# Nanobody variants against rabbit prolactin-inducible protein homolog

The target is the prolactin-inducible protein homolog of the rabbit, Oryctolagus cuniculus. The site lies mostly on β-strands and combines hydrophobic side chains with several arginines. All structures and binding effects described here are computed, and none is measured.

Target sequence: EESIWKVIQMDLQMPTVAVANEEVTVKLGIQTELKECMVIKAYLRSNIQIDGPFNYRYTSCLCDDYPRTFYWDLVANRTATIAAVVDIIRELDICPEDRAVVPIKSNRYYVLHRLNVS

Starting nanobody: EVQLVESGGGVVQPGGSLRLSCAASGFIFEFANLYWYRQAAGIERELIASILNDGSTKYVDSVKGRFTISRDNSENTMYLQMNSLRAEDTGLYYCTATVYYSRGGRSRAPVRYWGQGTLVTVSS

Backbone model:
């Protein structure tokens, strides 16, 4: 339990309220306390269909000294749940010298946020 | 809007079987923890089974071995297979879901959703 808290820590920042067709910025901070690097894929999901930049998937190398920050813009026409998801994956040519680990137990982390649209 | 809709309740003889369904919408189902509660006349609601988003399950002793909770994330549906039914199983069966949402920064809080219930009657 406590070791899972150190592998991936997520800080999701976005508004709780928006007007329909208003652009909303989502900011996701990601950090690790592991003394290892990991290849991560960061992306958003929702329970409704959202097109455009919302669907961009980032791939990056995450190490303990270099938190990563990712941004998305989204437009929703009705109230939705937004999930920020981080997967730890195996992918070459992302981390220097391909030195990256995939923890055995947990390779998906997520944070859910409600967006109330009026 | 969030909805949980139970179905599959009915009248059945002792020893019989029923399968309850709970169709969900308005949240990302695969991230929810899901529960069945039941309420007999004159008694408080009781939790009888749970299935967490990691797939792990728990049952109260009175239904263990007879009831099986399951979920199909692709259909946004939870099930309760009830076998070897007894008169004491009569009651209103509720589907519930708990979802943890961000409250800003790294803080999270649960939100709980309830269905309206489906009636199960076990009688001769």
């Amino acid at each position: 339990e406590e070791s899972i808290w150190k592998v991936i820590q997520m800080d999701l920042q976005m508004p709780t309220v928006a007007v329909a067709n208003e652009e909303v910025t989502v900011k996701l901070g990601i950090q690790t306390e592991l003394k290892e690097c990991m290849v991560i894929k960061a992306y958003l999901r929702s329970n409704i269909q959202i097109d455009g930049p919302f669907n961009y998937r980032y791939t990056s190398c995450l190490c303990d000294d270099y938190p990563r920050t990712f941004y998305w813009d989204l437009v929703a026409n009705r109230t939705a749940t937004i999930a920020a998801v981080v997967d730890i994956i195996r992918e070459l040519d992302i981390c220097p010298e391909d030195r990256a680990v995939v923890p055995i137990k947990s390779n998906r982390y997520y944070v859910l946020h409600r967006l109330n649209v009026s | 809007e969030v909805q949980l809709v139970e179905s599959g309740g009915g009248v059945v003889q002792p020893g019989g079987s029923l399968r309850l369904s709970c169709a969900a919408s308005g949240f990302i189902f695969e991230f929810a923890n899901l529960y069945w509660y039941r309420q007999a006349a004159g008694i408080e609601r009781e939790l009888i089974a749970s299935i967490l988003n990691d797939g792990s399950t728990k049952y109260v002793d009175s239904v263990k071995g007879r009831f099986t909770i399951s979920r199909d994330n692709s259909e946004n549906t939870m099930y309760l297979q009830m076998n070897s039914l007894r008169a004491e199983d009569t009651g209103l069966y509720y589907c519930t879901a708990t979802v943890y949402y961000s409250r800003g920064g790294r803080s999270r809080a649960p939100v709980r959703y309830w269905g309206q219930g489906t009636l199960v009657t076990v009688s001769s």

Each design is compared with the template, the best variant so far, which is initially the starting nanobody. Residues are numbered sequentially along each chain, without an antibody numbering scheme.

## Y100E and A109I

This CDR3 pair is predicted to be slightly advantageous and is carried forward. Binder residue 100 only grazes target L112 before and after, and residue 109 has no lasting contact. Binder R108 loses a hydrogen bond to the target Y110 backbone, so the contacts do not explain the gain.

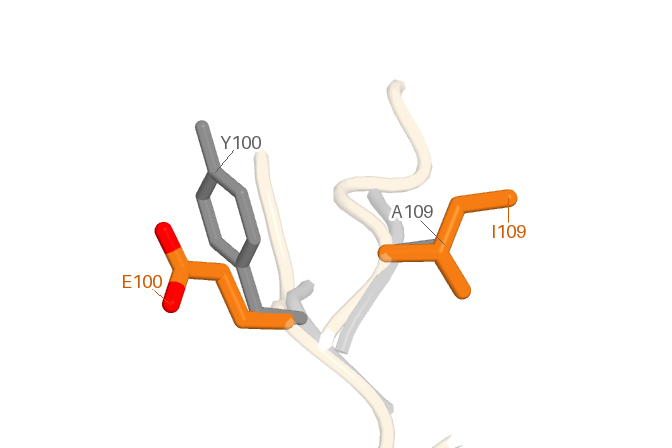
Y100E and A109I, with no target residue near enough to draw; close-ups show old side chains in gray, new ones in orange and target residues in blue. Here and below, any dashes link polar atoms that lie close in one sampled model; some don't hold up in repeat predictions, and the text doesn't count them.

## N53L and S102L

These mutations are predicted to be tolerated, leaving the template unchanged. In CDR2, residue 53 trades its hydrogen bond to target Y110 for a faint contact. In CDR3, L102 keeps the backbone hydrogen bond with target L112 and adds packing against L12 and V111. Gains and losses may cancel.

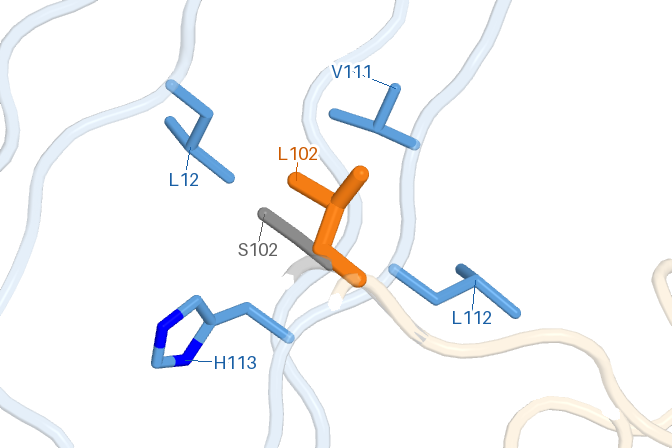
S102L with target L12, V111, L112 and H113.

## Y101W and S102W

The paired CDR3 tryptophans are predicted to be severely damaging. In the template, Y101 rests against target L112, H113 and R114, while S102 pairs with the L112 backbone. The variant cannot be placed reliably, perhaps because two bulky rings do not fit along this strand.

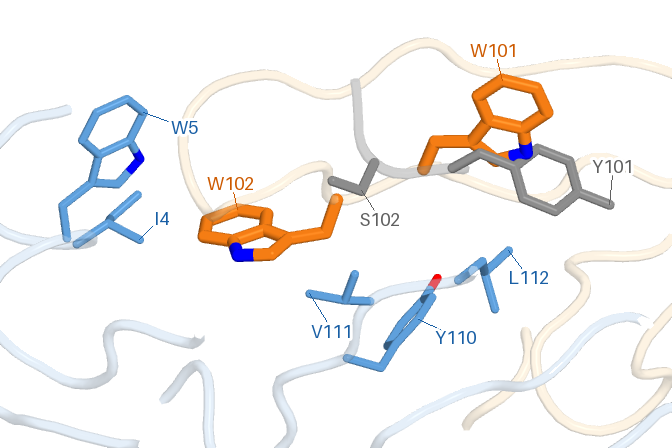
Y101W and S102W with target I4, W5 and Y110 to L112, the template overlaid on the new pose.

## E30S and N53T

This design is predicted to be damaging. In CDR1, the short, neutral S30 cannot keep the salt bridge from E30 to target R45, and binder T53 loses the hydrogen bond to target Y110. Either loss could outweigh a new salt bridge between binder E1 and target R114.

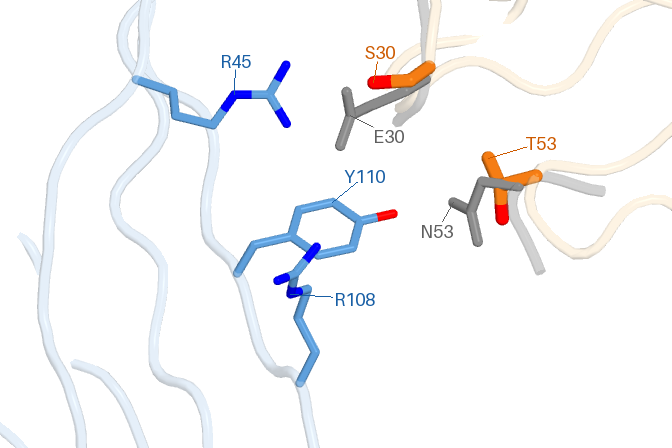
E30S and N53T with target R45, R108 and Y110.

## E100L and S102L

Two leucines in CDR3 are predicted to be damaging. Residue 100 stays marginal, while L102 gains packing against target L12, V111 and H113. However, binder Y101 and R108 lose their contacts with H113 and V111, respectively, so the new packing may merely displace the old.

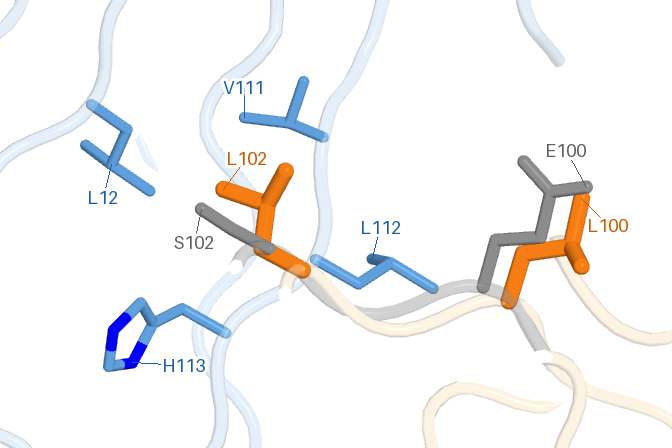
E100L and S102L with target L12, V111, L112 and H113.

## F31W and R106V

The prediction for this pair is severely damaging. In the template, F31 of CDR1 sits on target A83, Y110 and L112, whereas R106 of CDR3 only brushes target Q9 and M10. No dependable pose emerges, so crowding of the F31 patch is only a possible explanation.

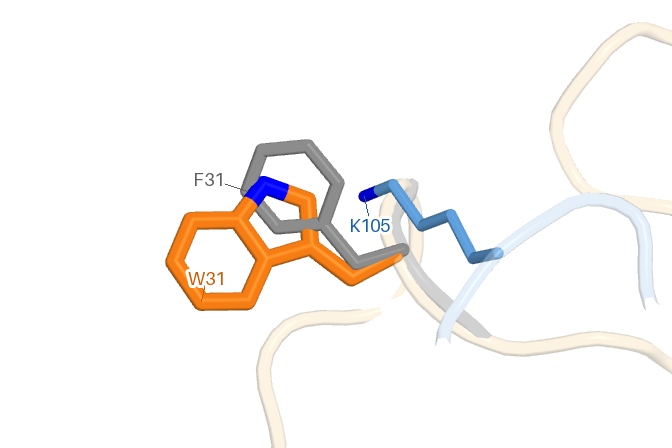
F31W with target K105, the template overlaid on the new pose.

## N53V

This single CDR2 mutation is predicted to be advantageous and joins the template. Asparagine hydrogen-bonds to target Y110, whereas valine packs against it. A compact, nonpolar side chain appears to suit this aromatic neighbor better than the amide does.

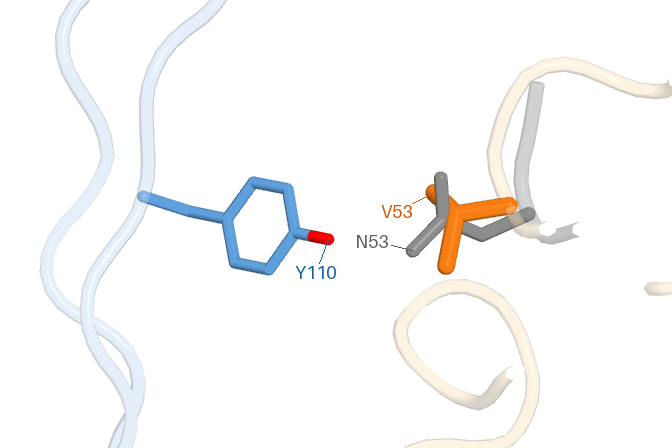
N53V with target Y110.

## L52K and G105S

Together these are predicted to be tolerated, and the template stands. Residue 52 in CDR2 makes no persistent contact as leucine or lysine. In CDR3, S105 settles against target D11 and S102 adds a hydrogen bond to the target L112 backbone, without net benefit.

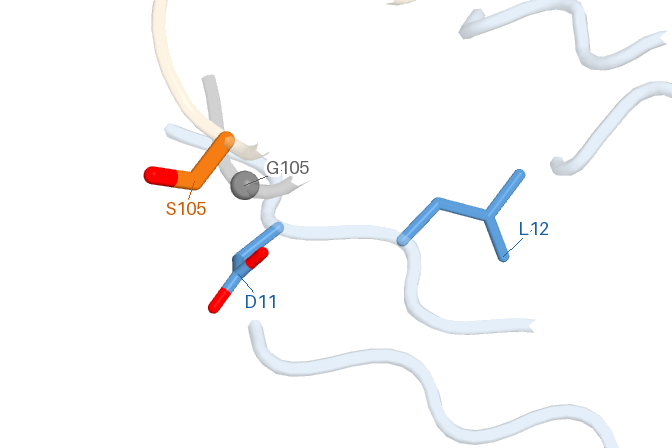
G105S with target D11 and L12.

## I28L and S102T

These mutations are predicted to be severely damaging. In CDR1, L28 retains target S46, N47 and T81 and adds R45 and A83, while binder T102 keeps its backbone bond and reaches target L12. Binder F31 and R108 lose target V85 and V111, respectively, but CDR3 gains hydrogen bonds. The contacts do not account for so large a decline.

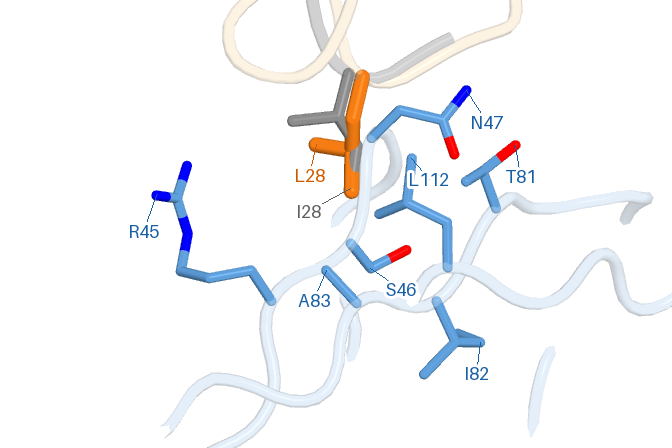
I28L with target R45 to N47, T81 to A83 and L112.

## R103V and G105S

This CDR3 design is predicted to be tolerated and is not retained. Residue 103 has no stable partner in either form, and S105 only skims target D11. Binder I28 gains target R45 as CDR3 loses some packing against target V111 and H113.

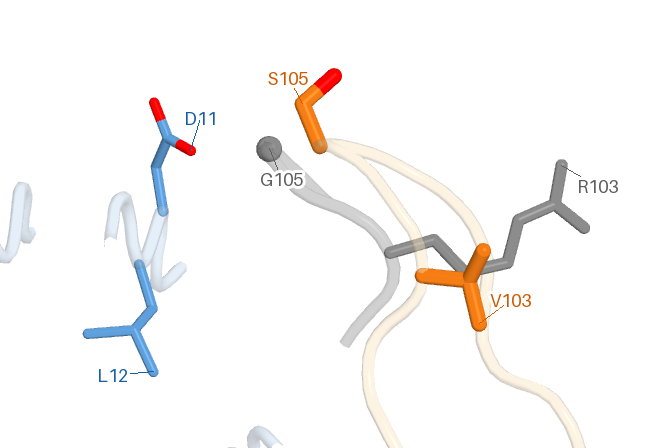
R103V and G105S with target D11 and L12.

## L52A and G105S

The combination is predicted to be slightly damaging. A52, like leucine, lacks a regular contact, and S105 meets target D11. Binder Y101 loses target R114 and binder R108 loses target V111, which may contribute to the small cost.

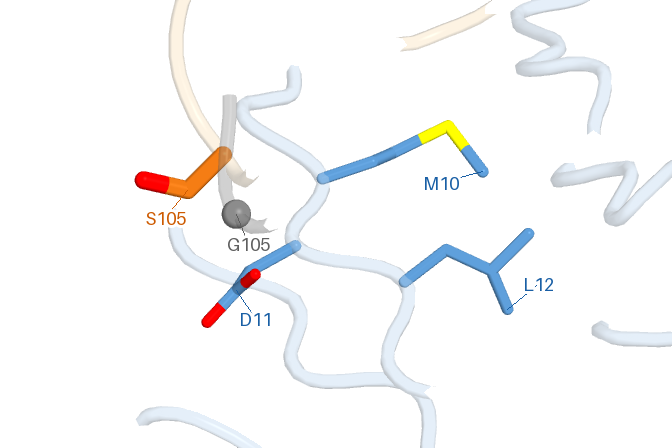
G105S with target M10, D11 and L12.

## E100R and S102T

This pair is predicted to be tolerated, with no change of template. Residue 100 barely reaches target L112 with either charge. T102 preserves the backbone bond to L112 and the packing against target H113, and adds L12. That tolerance makes I28L the likelier source of the damage from I28L with S102T.

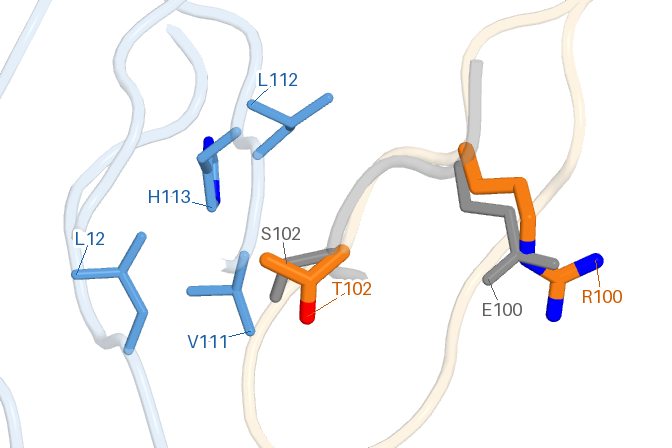
E100R and S102T with target L12, V111, L112 and H113.

## V53Y and G105N

These larger side chains are predicted to be severely damaging. In the template, V53 lies against target Y110 and G105 lightly touches target M10 to L12. The variant has no credible placement. Tyrosine may be too bulky, or asparagine may disturb CDR3, but the two effects cannot be separated.

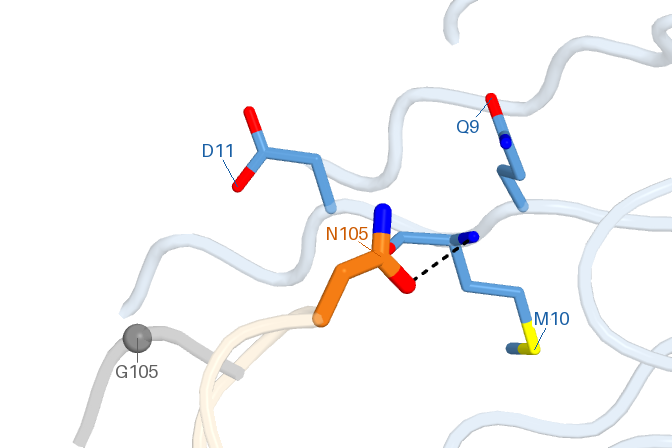
G105N with target Q9, M10 and D11, the template overlaid on the new pose.

## V99A and G105S

Predicted to be slightly advantageous, this CDR3 design becomes the template. Residue 99 remains in faint contact with target L112, as does residue 105 with target M10 and D11. The contacts offer no clear reason for the gain, and neither mutation is tested alone.

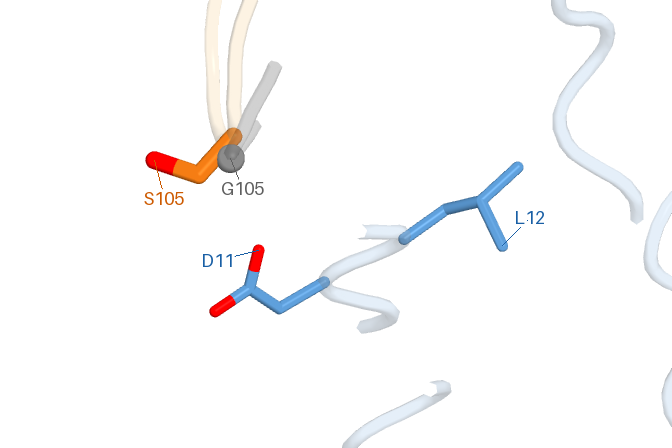
G105S with target D11 and L12.

## G26S and F27T

This CDR1 pair is predicted to be damaging. Residue 26 loses its backbone hydrogen bond to target R114, while residue 27 stays peripheral. Neighboring binder I28 leaves target S46, N47 and A83 for L112, suggesting that glycine, phenylalanine or both help shape the loop.

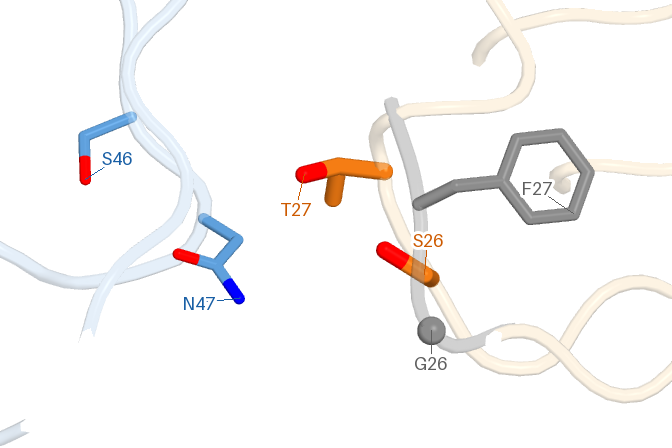
G26S and F27T with target S46 and N47, the template overlaid on the new pose.

## I28Y and F31W

Enlarging both CDR1 residues is predicted to be damaging. Y28 hydrogen-bonds to the target backbone at S46 and N47 but loses A83, and W31 extends onto target R45 and R108. Binder E30 loses its salt bridge to target R108, so the larger rings may gain contacts at the expense of a more useful charge pair.

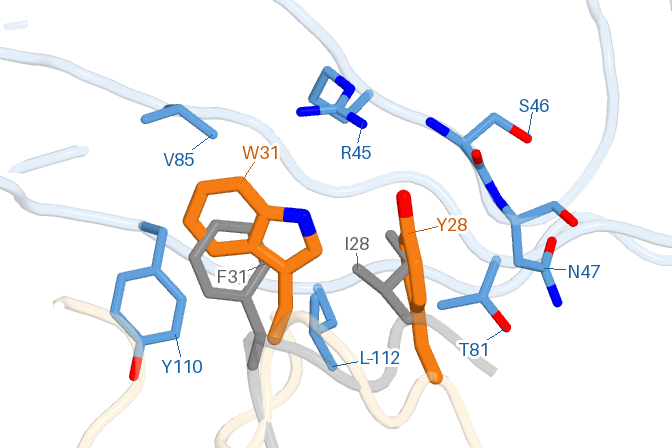
I28Y and F31W with target R45 to N47, T81, V85, Y110 and L112.

## I28K and E100R

The two basic residues are predicted to be damaging. The nanobody adopts a different pose in which neither holds a contact, and the packing of I28 against target S46, N47, T81 and A83 disappears. Because E100R is tolerated alongside S102T, the likelier cause is K28, whose charge may be unfavorable near target R45.

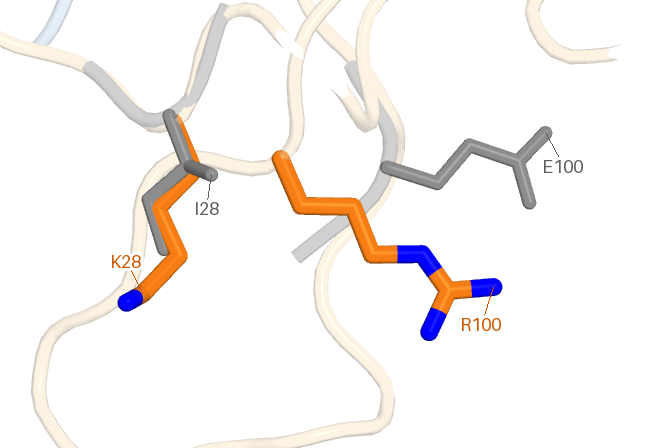
I28K and E100R, the template overlaid on the new pose, with no target residue near enough to draw.

## Y100E, A109I, N53V, V99A and G105S combined

The best design carries these five mutations. Together they are predicted to be strongly advantageous over the start, although confidence in the modelled interface is only moderate.

Final nanobody: EVQLVESGGGVVQPGGSLRLSCAASGFIFEFANLYWYRQAAGIERELIASILVDGSTKYVDSVKGRFTISRDNSENTMYLQMNSLRAEDTGLYYCTATAEYSRGSRSRIPVRYWGQGTLVTVSS

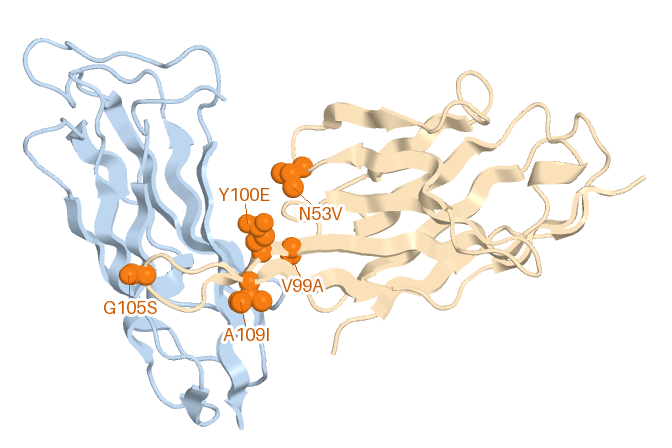
The final complex, with the target in pale blue, the binder in pale orange and side chains that differ from the start as orange spheres.

## What the target wants from a binder

In CDR1, the predictions favor isoleucine at 28 against target S46, N47, T81 and A83, and phenylalanine at 31 on the hydrophobic patch of target A83, V85, Y110 and L112. Acidic E30 pairs with target R45 and R108, and the G26 backbone bonds to target R114. In CDR2, a compact valine at 53 is preferred against target Y110.

In CDR3, they favor tyrosine at 101 across target L112 to R114, and a small residue at 102, serine or threonine, pairing with the L112 backbone. Binder positions 52, 100 and 103 contribute little direct contact and accept some substitutions.

The predictions disfavor designs that put larger aromatics at binder positions 28, 31, 53, 101 or 102, replace I28, remove the E30 charge or alter G26 and F27. These cautions come from paired mutations, so the share of each residue remains uncertain.